# Nanobody substitutions against a putative pre-16S rRNA nuclease

The target was a putative pre-16S rRNA nuclease from Actinoplanes.

Target sequence: MSAWSRGRRLAVDVGKVRVGVAISDPDGILATPLVTVARDMGAAPDVVPRDIAELVRLVGEHEVVQIVVGLPVRLNGREGDAAIDIRAYAGRLEHAVGQVPIVLADERMSTVVATRRLAERGVRGKRQRAVVDQAAAVEILQSWLDAQRRQTR

Starting nanobody, numbered sequentially along the chain: QVQLQESGGGLVQAGGSLRLSCTVSGRSLDGNSVGWFRQAAGKGREFVAAMSWQLEVTYHTDSVKGRFTISKDSAKNTMYLQMNSLKPEDTAVYYCAHQRGGPRSMTPERVENWGQGTQVTVSS

Structure prediction before any mutation:
């Protein structure tokens, strides 16, 4: 119990142009979709990107105590270009949120990919793509929450 | 509870090198940062360098940039401070420190656990 504090967890599925966001209840039992945020690809180097600022706002609004970032790992243990981008994104987010811990969920991407593939069936348009992104974030968060409960009683 | 144990301090000539180690035990440091502070005689604890454990983002104070490098060996649960081109003003007790969250805002008030300290003395 002391290693696991009560409070909402927030997870992100960082894509190339969008970030899917999921959030938990304060007891860390259930992950639910929250929002999809467009990545700000044009921010000047000394300006906080709009997507990072929005995540910071959500962290404050929901009193988030921990952030989970999904991280793809290739079969040989090496990280491809997507993982490099995600680590850079996580670093920028860490800088912006300061004291809220960020953990990388080193997920076997086949589970997240399979979930995304199933959710993508019949998907058309911007609104439907946002739902797919949120579903991936929920899978990341739910899997992580379940693993944490197995480690704590 | 996180426990920190420093080693590697000692006496060294100006211009020399020294590597400090900090072995971490207790619980996972994912989502946490570890770092180094130093305290010269008659002064408060001064930030030197820090690293987020899992993300490996590093930050160094200006006076040590280019001379000191923070790193880790995850298999040994050990963080290092490689100190090159040492100067007499680097003389201090060096403390390993741990806090939740990222490394940029590490201050003595935010540190949750300290090591015992190891003396580094740089002679002229």
């Amino acid at each position: 119990m002391s290693a696991w504090s009560r409070g909402r967890r927030l997870a992100v599925d960082v894509g190339k142009v969008r970030v899917g966001v999921a959030i938990s209840d304060p007891d860390g039992i259930l992950a639910t979709p929250l929002v999809t945020v467009a990545r700000d690809m044009g921010a000047a180097p000394d300006v906080v990107p709009r997507d990072i600022a929005e995540l910071v706002r959500l962290v404050g609004e929901h009193e988030v105590v921990q952030i989970v970032v999904g991280l793809p790992v290739r079969l040989n243990g090496r990280e491809g270009d997507a993982a490099i981008d995600i680590r850079a994104y996580a670093g920028r987010l860490e800088h912006a949120v300061g004291q809220v811990p960020i953990v990388l969920a080193d997920e076997r991407m086949s589970t997240v990919v399979a979930t995304r593939r199933l959710a993508e069936r019949g998907v058309r348009g911007k609104r439907q793509r946002a739902v797919v992104d949120q579903a991936a974030a929920v899978e990341i968060l739910q899997s992580w929450l379940d693993a944490q409960r197995r480690q704590t009683r | 509870q996180v426990q920190l144990q420093e080693s590697g301090g000692g006496l060294v000539q100006a211009g020399g090198s020294l590597r400090l180690s900090c072995t971490v035990s207790g619980r996972s440091l994912d989502g946490n940062s570890v770092g180094w502070f130093r305290q010269a005689a008659g002064k408060g604890r001064e930030f030197v360098a820090a690293m987020s454990w899992q993300l490996e983002v590093t930050y160094h104070t200006d006076s040590v940039k280019g001379r000191f490098t923070i790193s880790k060996d995850s298999a040994k649960n050990t963080m290092y401070l490689q100190m090159n081109s040492l100067k007499p003003e680097d003389t201090a007790v060096y403390y390993c420190a741990h806090q939740r969250g990222g490394p940029r805002s590490m201050t003595p008030e935010r540190v949750e656990n300290w090591g015992q300290g190891t003396q580094v003395t740089v002679s002229s």

All structures and binding outcomes described here were computed from models of the complex, and none was measured.

## Round 1: S52N

S52N, in CDR2, was predicted to impair binding severely relative to the starting design, which remained the reference. The serine had formed a hydrogen bond with target E94, whereas the asparagine variant could not be placed reliably on the target. Asparagine can also donate hydrogen bonds, so its extra length or different geometry may have been the difficulty.

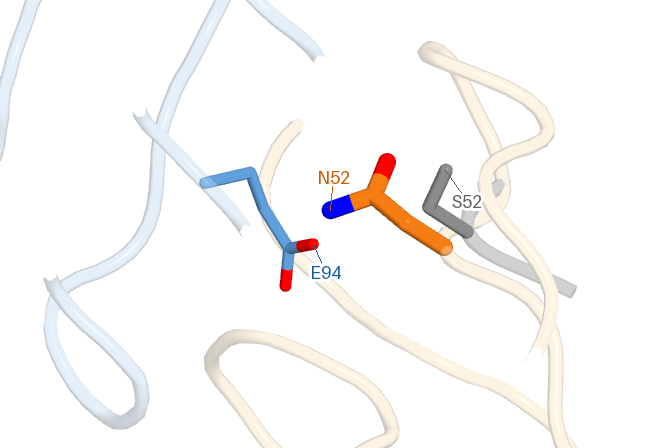
S52N beside target E94, with the old side chain in gray, the new one in orange and the target in blue. These views use one predicted model apiece and draw its polar contacts as dashes; the discussion ignores those that don't recur across predictions.

## Round 2: G31N, L55R and G102D

With G31N in CDR1, L55R in CDR2 and G102D in CDR3, the design ranked far lower than the reference. Binder G31 had grazed target P101, I102 and V103, and binder L55 had rested against target A90, E94 and L104. Binder G102 had shared a backbone hydrogen bond with target G98. The variant had no dependable binding geometry. Putting a charge into leucine's largely nonpolar site was a plausible cause, but so was enlarging either glycine.

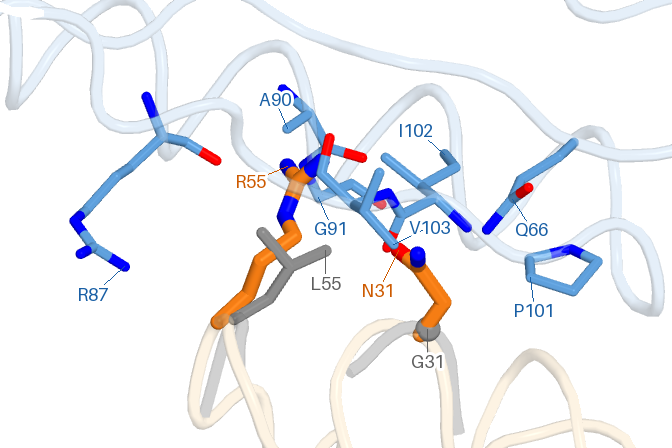
L55R and G31N laid onto the reference pose, near target residues including A90, P101, I102 and V103.

## Round 3: R110L

The CDR3 substitution R110L left predicted binding about the same and was not kept. Arginine had both lain against target Q99 and hydrogen-bonded to it, while leucine retained only the packing. This suggested that the hydrogen bond contributed little, as is common when water can satisfy the same polar groups.

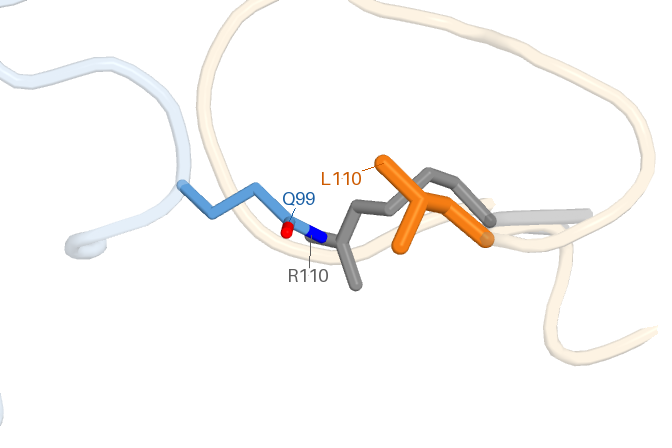
R110L beside target Q99.

## Round 4: Q54R, L55I and G102K

The modelled interface deteriorated sharply with Q54R and L55I in CDR2 and G102K in CDR3. Binder Q54 had leaned against target L104 and hydrogen-bonded to its backbone. That interaction, the packing of binder L55 and the backbone bond from binder G102 could not be traced in the variant, whose placement was uncertain. Two long, positive side chains and a differently branched hydrophobic one arrived together, so their effects could not be separated.

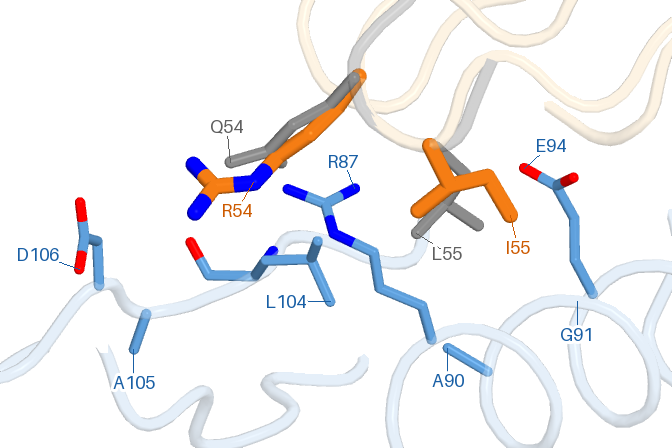
L55I and Q54R superimposed on the reference pose, with target residues including R87, A90, E94 and L104.

## Round 5: R104G

R104G, in CDR3, was predicted to improve binding, and this design became the reference. Arginine had lain against target H95, whereas glycine made no lasting target contact. Losing a contact did not itself explain the gain. Perhaps confining a long, charged side chain had cost more than it returned, or glycine allowed the loop a more favorable shape.

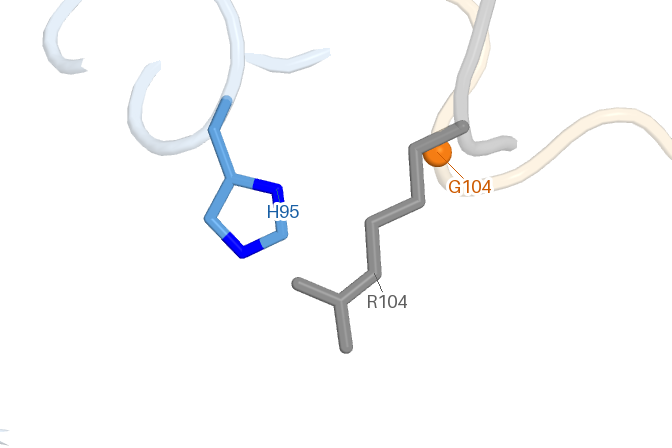
R104G next to target H95.

## Round 6: Q54I and Y59H

Together, Q54I and Y59H in CDR2 made the nanobody much less likely to bind, by the model. In the reference, binder Q54 hydrogen-bonded to the backbone of target L104, and binder Y59 to target H95. No convincing complex emerged for the variant. Isoleucine's side chain cannot form hydrogen bonds and histidine has less reach than tyrosine, so either substitution could have removed a useful polar link.

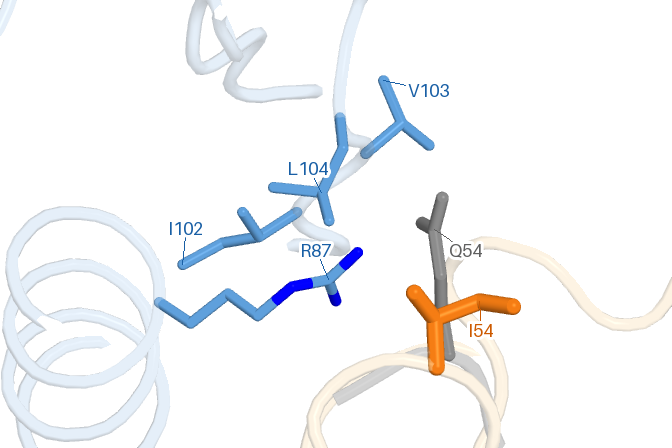
Q54I near target R87, I102, V103 and L104.

## Round 7: G102E

G102E ranked lower than the reference. The backbone hydrogen bond from this CDR3 position to target G98 survived, and glutamate added packing against target E94, H95 and G98. More contact was therefore not enough. A negative charge near target E94 may have been unfavorable, or the loop may have needed the small size and backbone freedom of glycine.

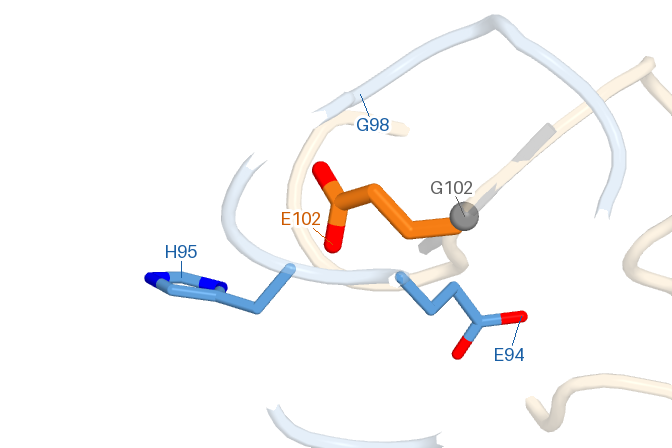
G102E among target E94, H95 and G98.

## Round 8: D30G, Q54R and L55I

Combining D30G in CDR1 with Q54R and L55I in CDR2 was predicted to destabilize the complex greatly. Binder D30 had only brushed target V103, while binder Q54 and L55 had both engaged target L104. The model could not settle on a placement for the variant. The same CDR2 pair had appeared in round 4, which cast suspicion on it without isolating either member.

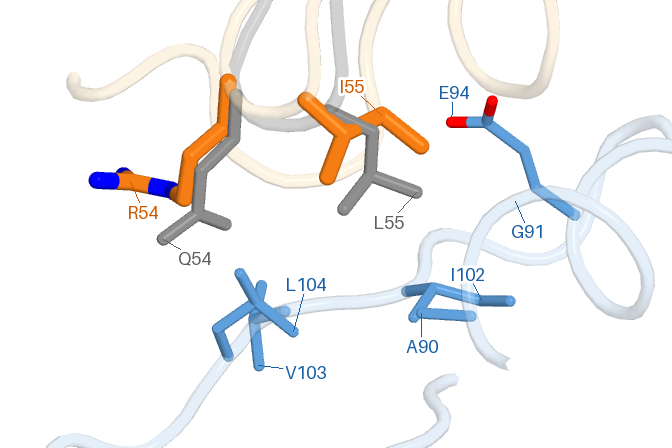
L55I and Q54R laid onto the reference pose, near target residues including A90, E94, V103 and L104.

## Round 9: R27I and G31L

The CDR1 pair R27I and G31L ranked far below the reference. Both original contacts had been slight: binder R27 with target S2 and A3, and binder G31 with target P101, I102 and V103. Even so, the variant lacked a reliable docking position. A glycine in light contact can sit where there is no room for a side chain, although the loss of arginine could also have mattered.

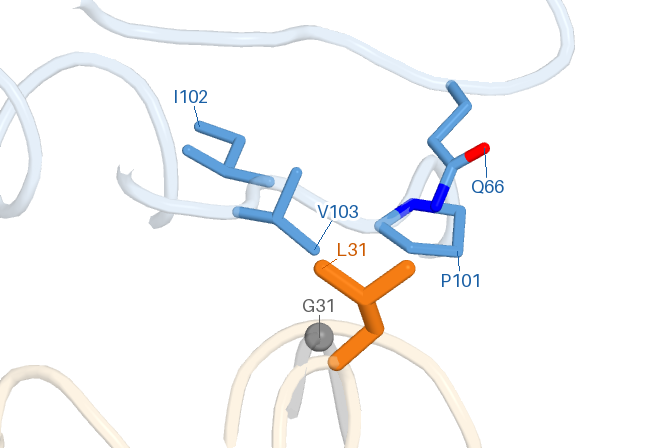
G31L superimposed on the reference pose beside target Q66, P101, I102 and V103.

## Round 10: G31L and G102M

Predicted binding was badly impaired by G31L in CDR1 with G102M in CDR3. The first glycine had skimmed target P101 through V103, and the second had bonded to the backbone of target G98. The new contacts could not be assigned with confidence. Hydrophobic side chains help when they fill a cavity, but these may instead have obstructed the close approach of the loops.

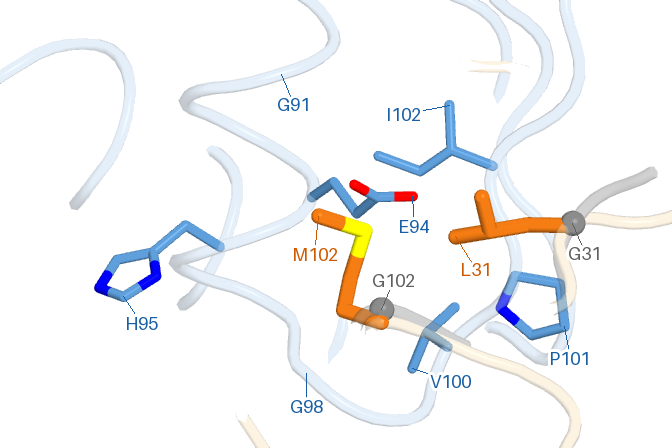
G31L and G102M laid onto the reference pose, with target residues including E94, H95, G98, P101 and I102.

## Round 11: P103A and S105N

The modelled interface improved with P103A and S105N in CDR3, and both joined R104G in the reference. Proline had pressed against target E94, which alanine only grazed. Neither serine nor asparagine at binder position 105 held a steady target contact. These contacts did not account for the gain. Releasing proline's backbone constraint might have helped, but neither substitution was tested alone.

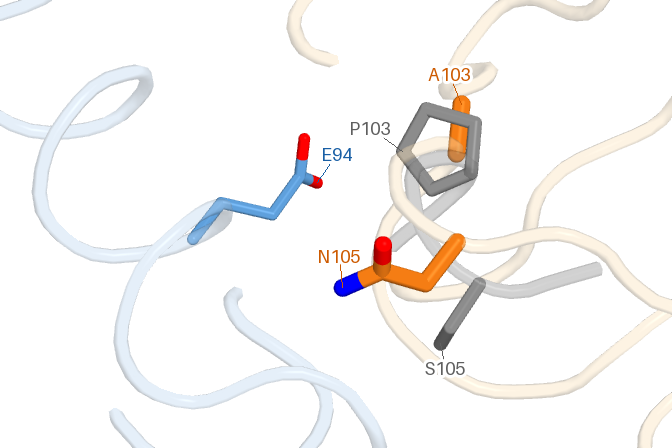
P103A and S105N with target E94.

## Round 12: G31F

By the model, G31F made binding far less likely. Glycine's glancing contact with target P101, I102 and V103 gave way to a complex with no trustworthy arrangement. This round isolated the CDR1 position and agreed with the earlier combinations carrying asparagine or leucine there. The simplest inference was that the site required glycine's small size or unusual backbone angles.

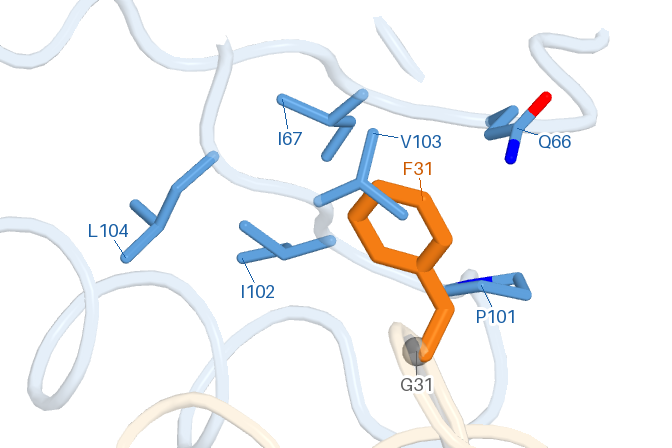
G31F superimposed on the reference pose, near target Q66, I67 and P101 through L104.

## Round 13: M106W

On its own, M106W in CDR3 was predicted to destabilize the complex. Neither methionine nor tryptophan touched the target consistently, so direct contacts offered no explanation. The larger ring may have affected how the loop sat against the rest of the nanobody.

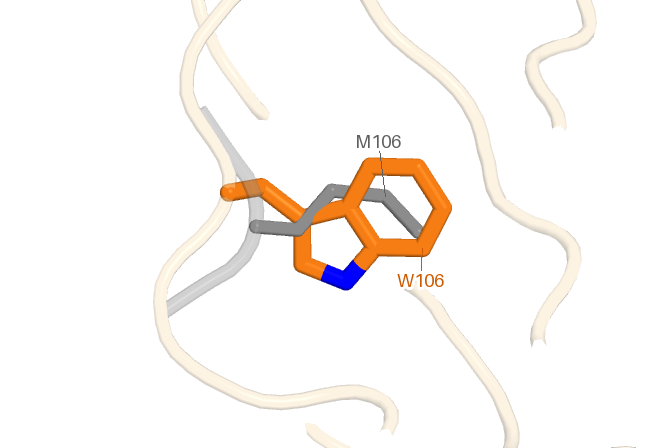
M106W, with no target residue close enough to be drawn.

## Round 14: Q54D, Y59W and A103S

The design carrying Q54D and Y59W in CDR2 and A103S in CDR3 ranked much lower than the reference. Binder Q54 had bonded to the backbone of target L104, binder Y59 had both packed against and hydrogen-bonded to target H95, and binder A103 had brushed target E94. The variant's position was unresolved. Aspartate is shorter than glutamine and lacks its amide donor, while tryptophan lacks tyrosine's hydroxyl, so lost hydrogen bonds were a plausible explanation.

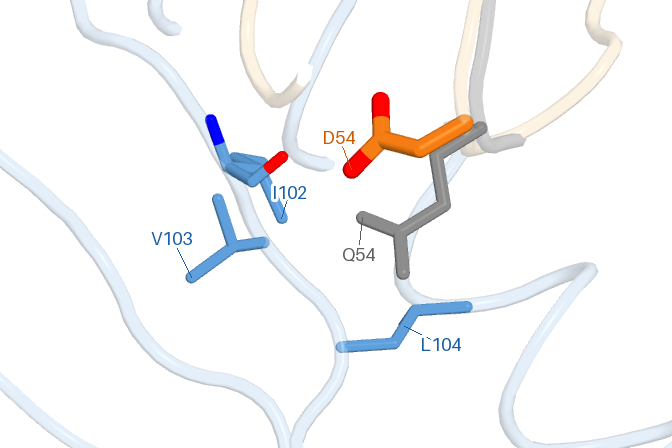
Q54D laid onto the reference pose beside target I102, V103 and L104.

## Round 15: M106W and E112D

When M106W was paired with E112D, also in CDR3, the modelled interface deteriorated. Neither position had a persistent target contact before or after, leaving the cause unclear. M106W alone had also ranked lower, and shortening the acidic side chain at binder position 112 did not rescue it.

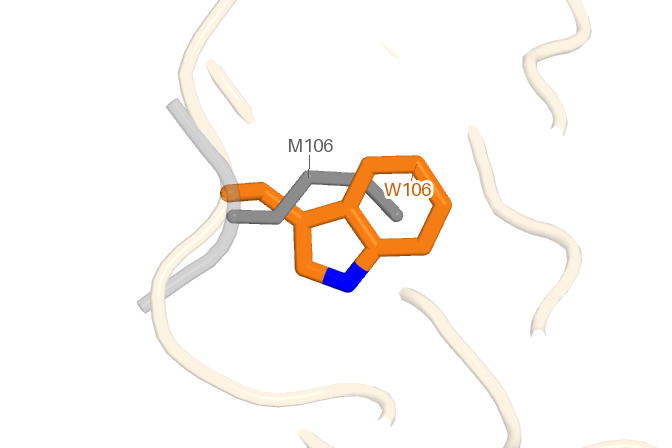
M106W in the paired variant, with no target residue near enough to show.

## Round 16: G102K and R110E

G102K and R110E, both in CDR3, were predicted to impair binding greatly. The reference had a backbone bond from binder G102 to target G98 and packing between binder R110 and target Q99, but the variant yielded no credible binding mode. The charge reversal may have contributed. However, acidic, basic and nonpolar replacements of binder G102 had all appeared in lower-ranking designs, which pointed to a preference for glycine itself.

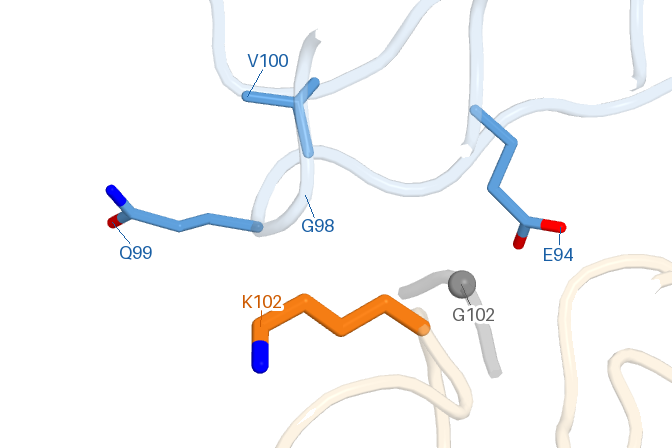
G102K near target E94, G98, Q99 and V100.

## Round 17: G31R, L55I and R100W

A steep fall in rank followed G31R in CDR1, L55I in CDR2 and R100W in CDR3. Binder R100 had rested against target P101, which binder G31 also grazed, and binder L55 had covered target A90, E94 and L104. The variant could not be docked with confidence. Given round 12, replacing the glycine might have been sufficient, so little could be concluded about the other two substitutions.

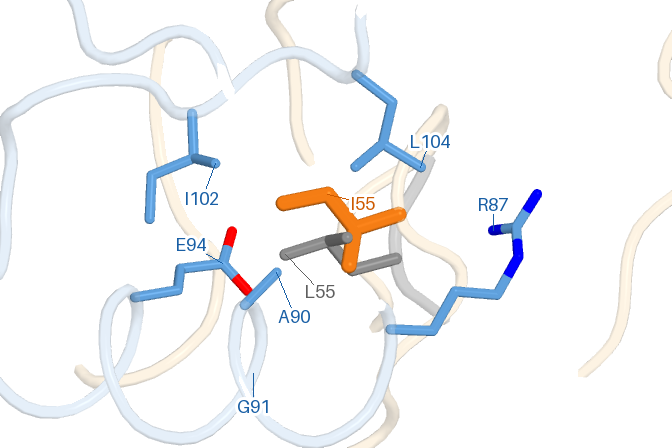
L55I among target R87, A90, G91, E94, I102 and L104.

## Round 18: Q99A, M106W and E109S

Q99A, M106W and E109S, all in the binder's CDR3, were together predicted to stabilize the complex and were carried into the reference. None of these positions made sustained target contact before or after, so the effect was presumably indirect, perhaps through loop shape or charge. M106W had ranked lower in rounds 13 and 15. Here Q99A, E109S or both may have accommodated the tryptophan or simply outweighed its cost.

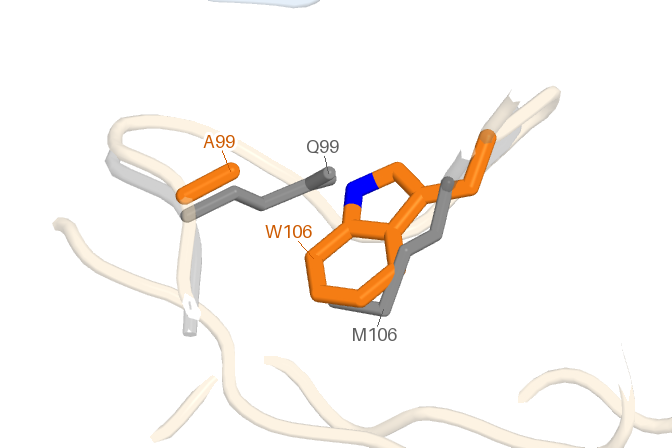
Binder substitutions Q99A and M106W, with no target residue close enough to appear.

## The final design

The best design carried Q99A, P103A, R104G, S105N, M106W and E109S, all in CDR3. It ranked far higher than the starting nanobody, and its interface was modelled with confidence.

Final sequence: QVQLQESGGGLVQAGGSLRLSCTVSGRSLDGNSVGWFRQAAGKGREFVAAMSWQLEVTYHTDSVKGRFTISKDSAKNTMYLQMNSLKPEDTAVYYCAHARGGAGNWTPSRVENWGQGTQVTVSS

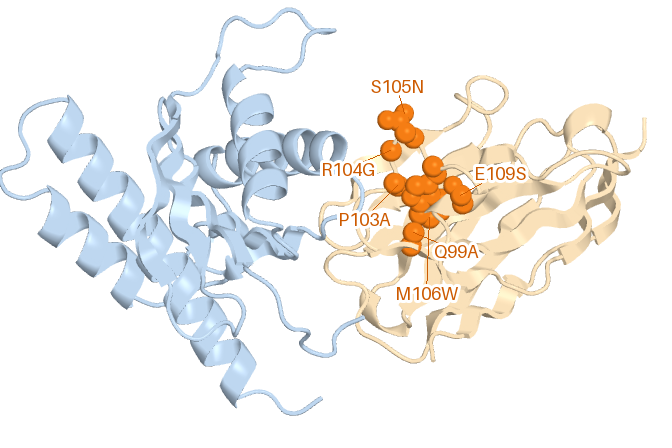
The whole final complex, with the target in pale blue, the binder in pale orange and the side chains that differ from the start as orange spheres.

## What this target wants from a binder

The predictions favored an interface carried largely by CDR2. Binder S52 supplied a small hydroxyl side chain for target E94, and Q54 an amide for the backbone of target L104. Binder L55 provided nonpolar packing against target A90, E94 and L104, while Y59 offered an aromatic, hydrogen-bonding partner for target H95. Of these, only S52 was substituted alone, so the case for the others rested on contacts and combined changes.

In CDR3, the models favored glycine at binder position 102 for its backbone bond to target G98. Binder position 110 packed against target Q99, and arginine and leucine ranked about equally there. In CDR1, every design that replaced binder G31 ranked far lower.

The predictions thus argued against enlarging binder G31 or G102, disturbing the CDR2 contacts, or adding bulk merely to touch more of the target. They favored keeping that core and adjusting the surrounding CDR3 residues, where gains came without new target contacts from the substituted side chains.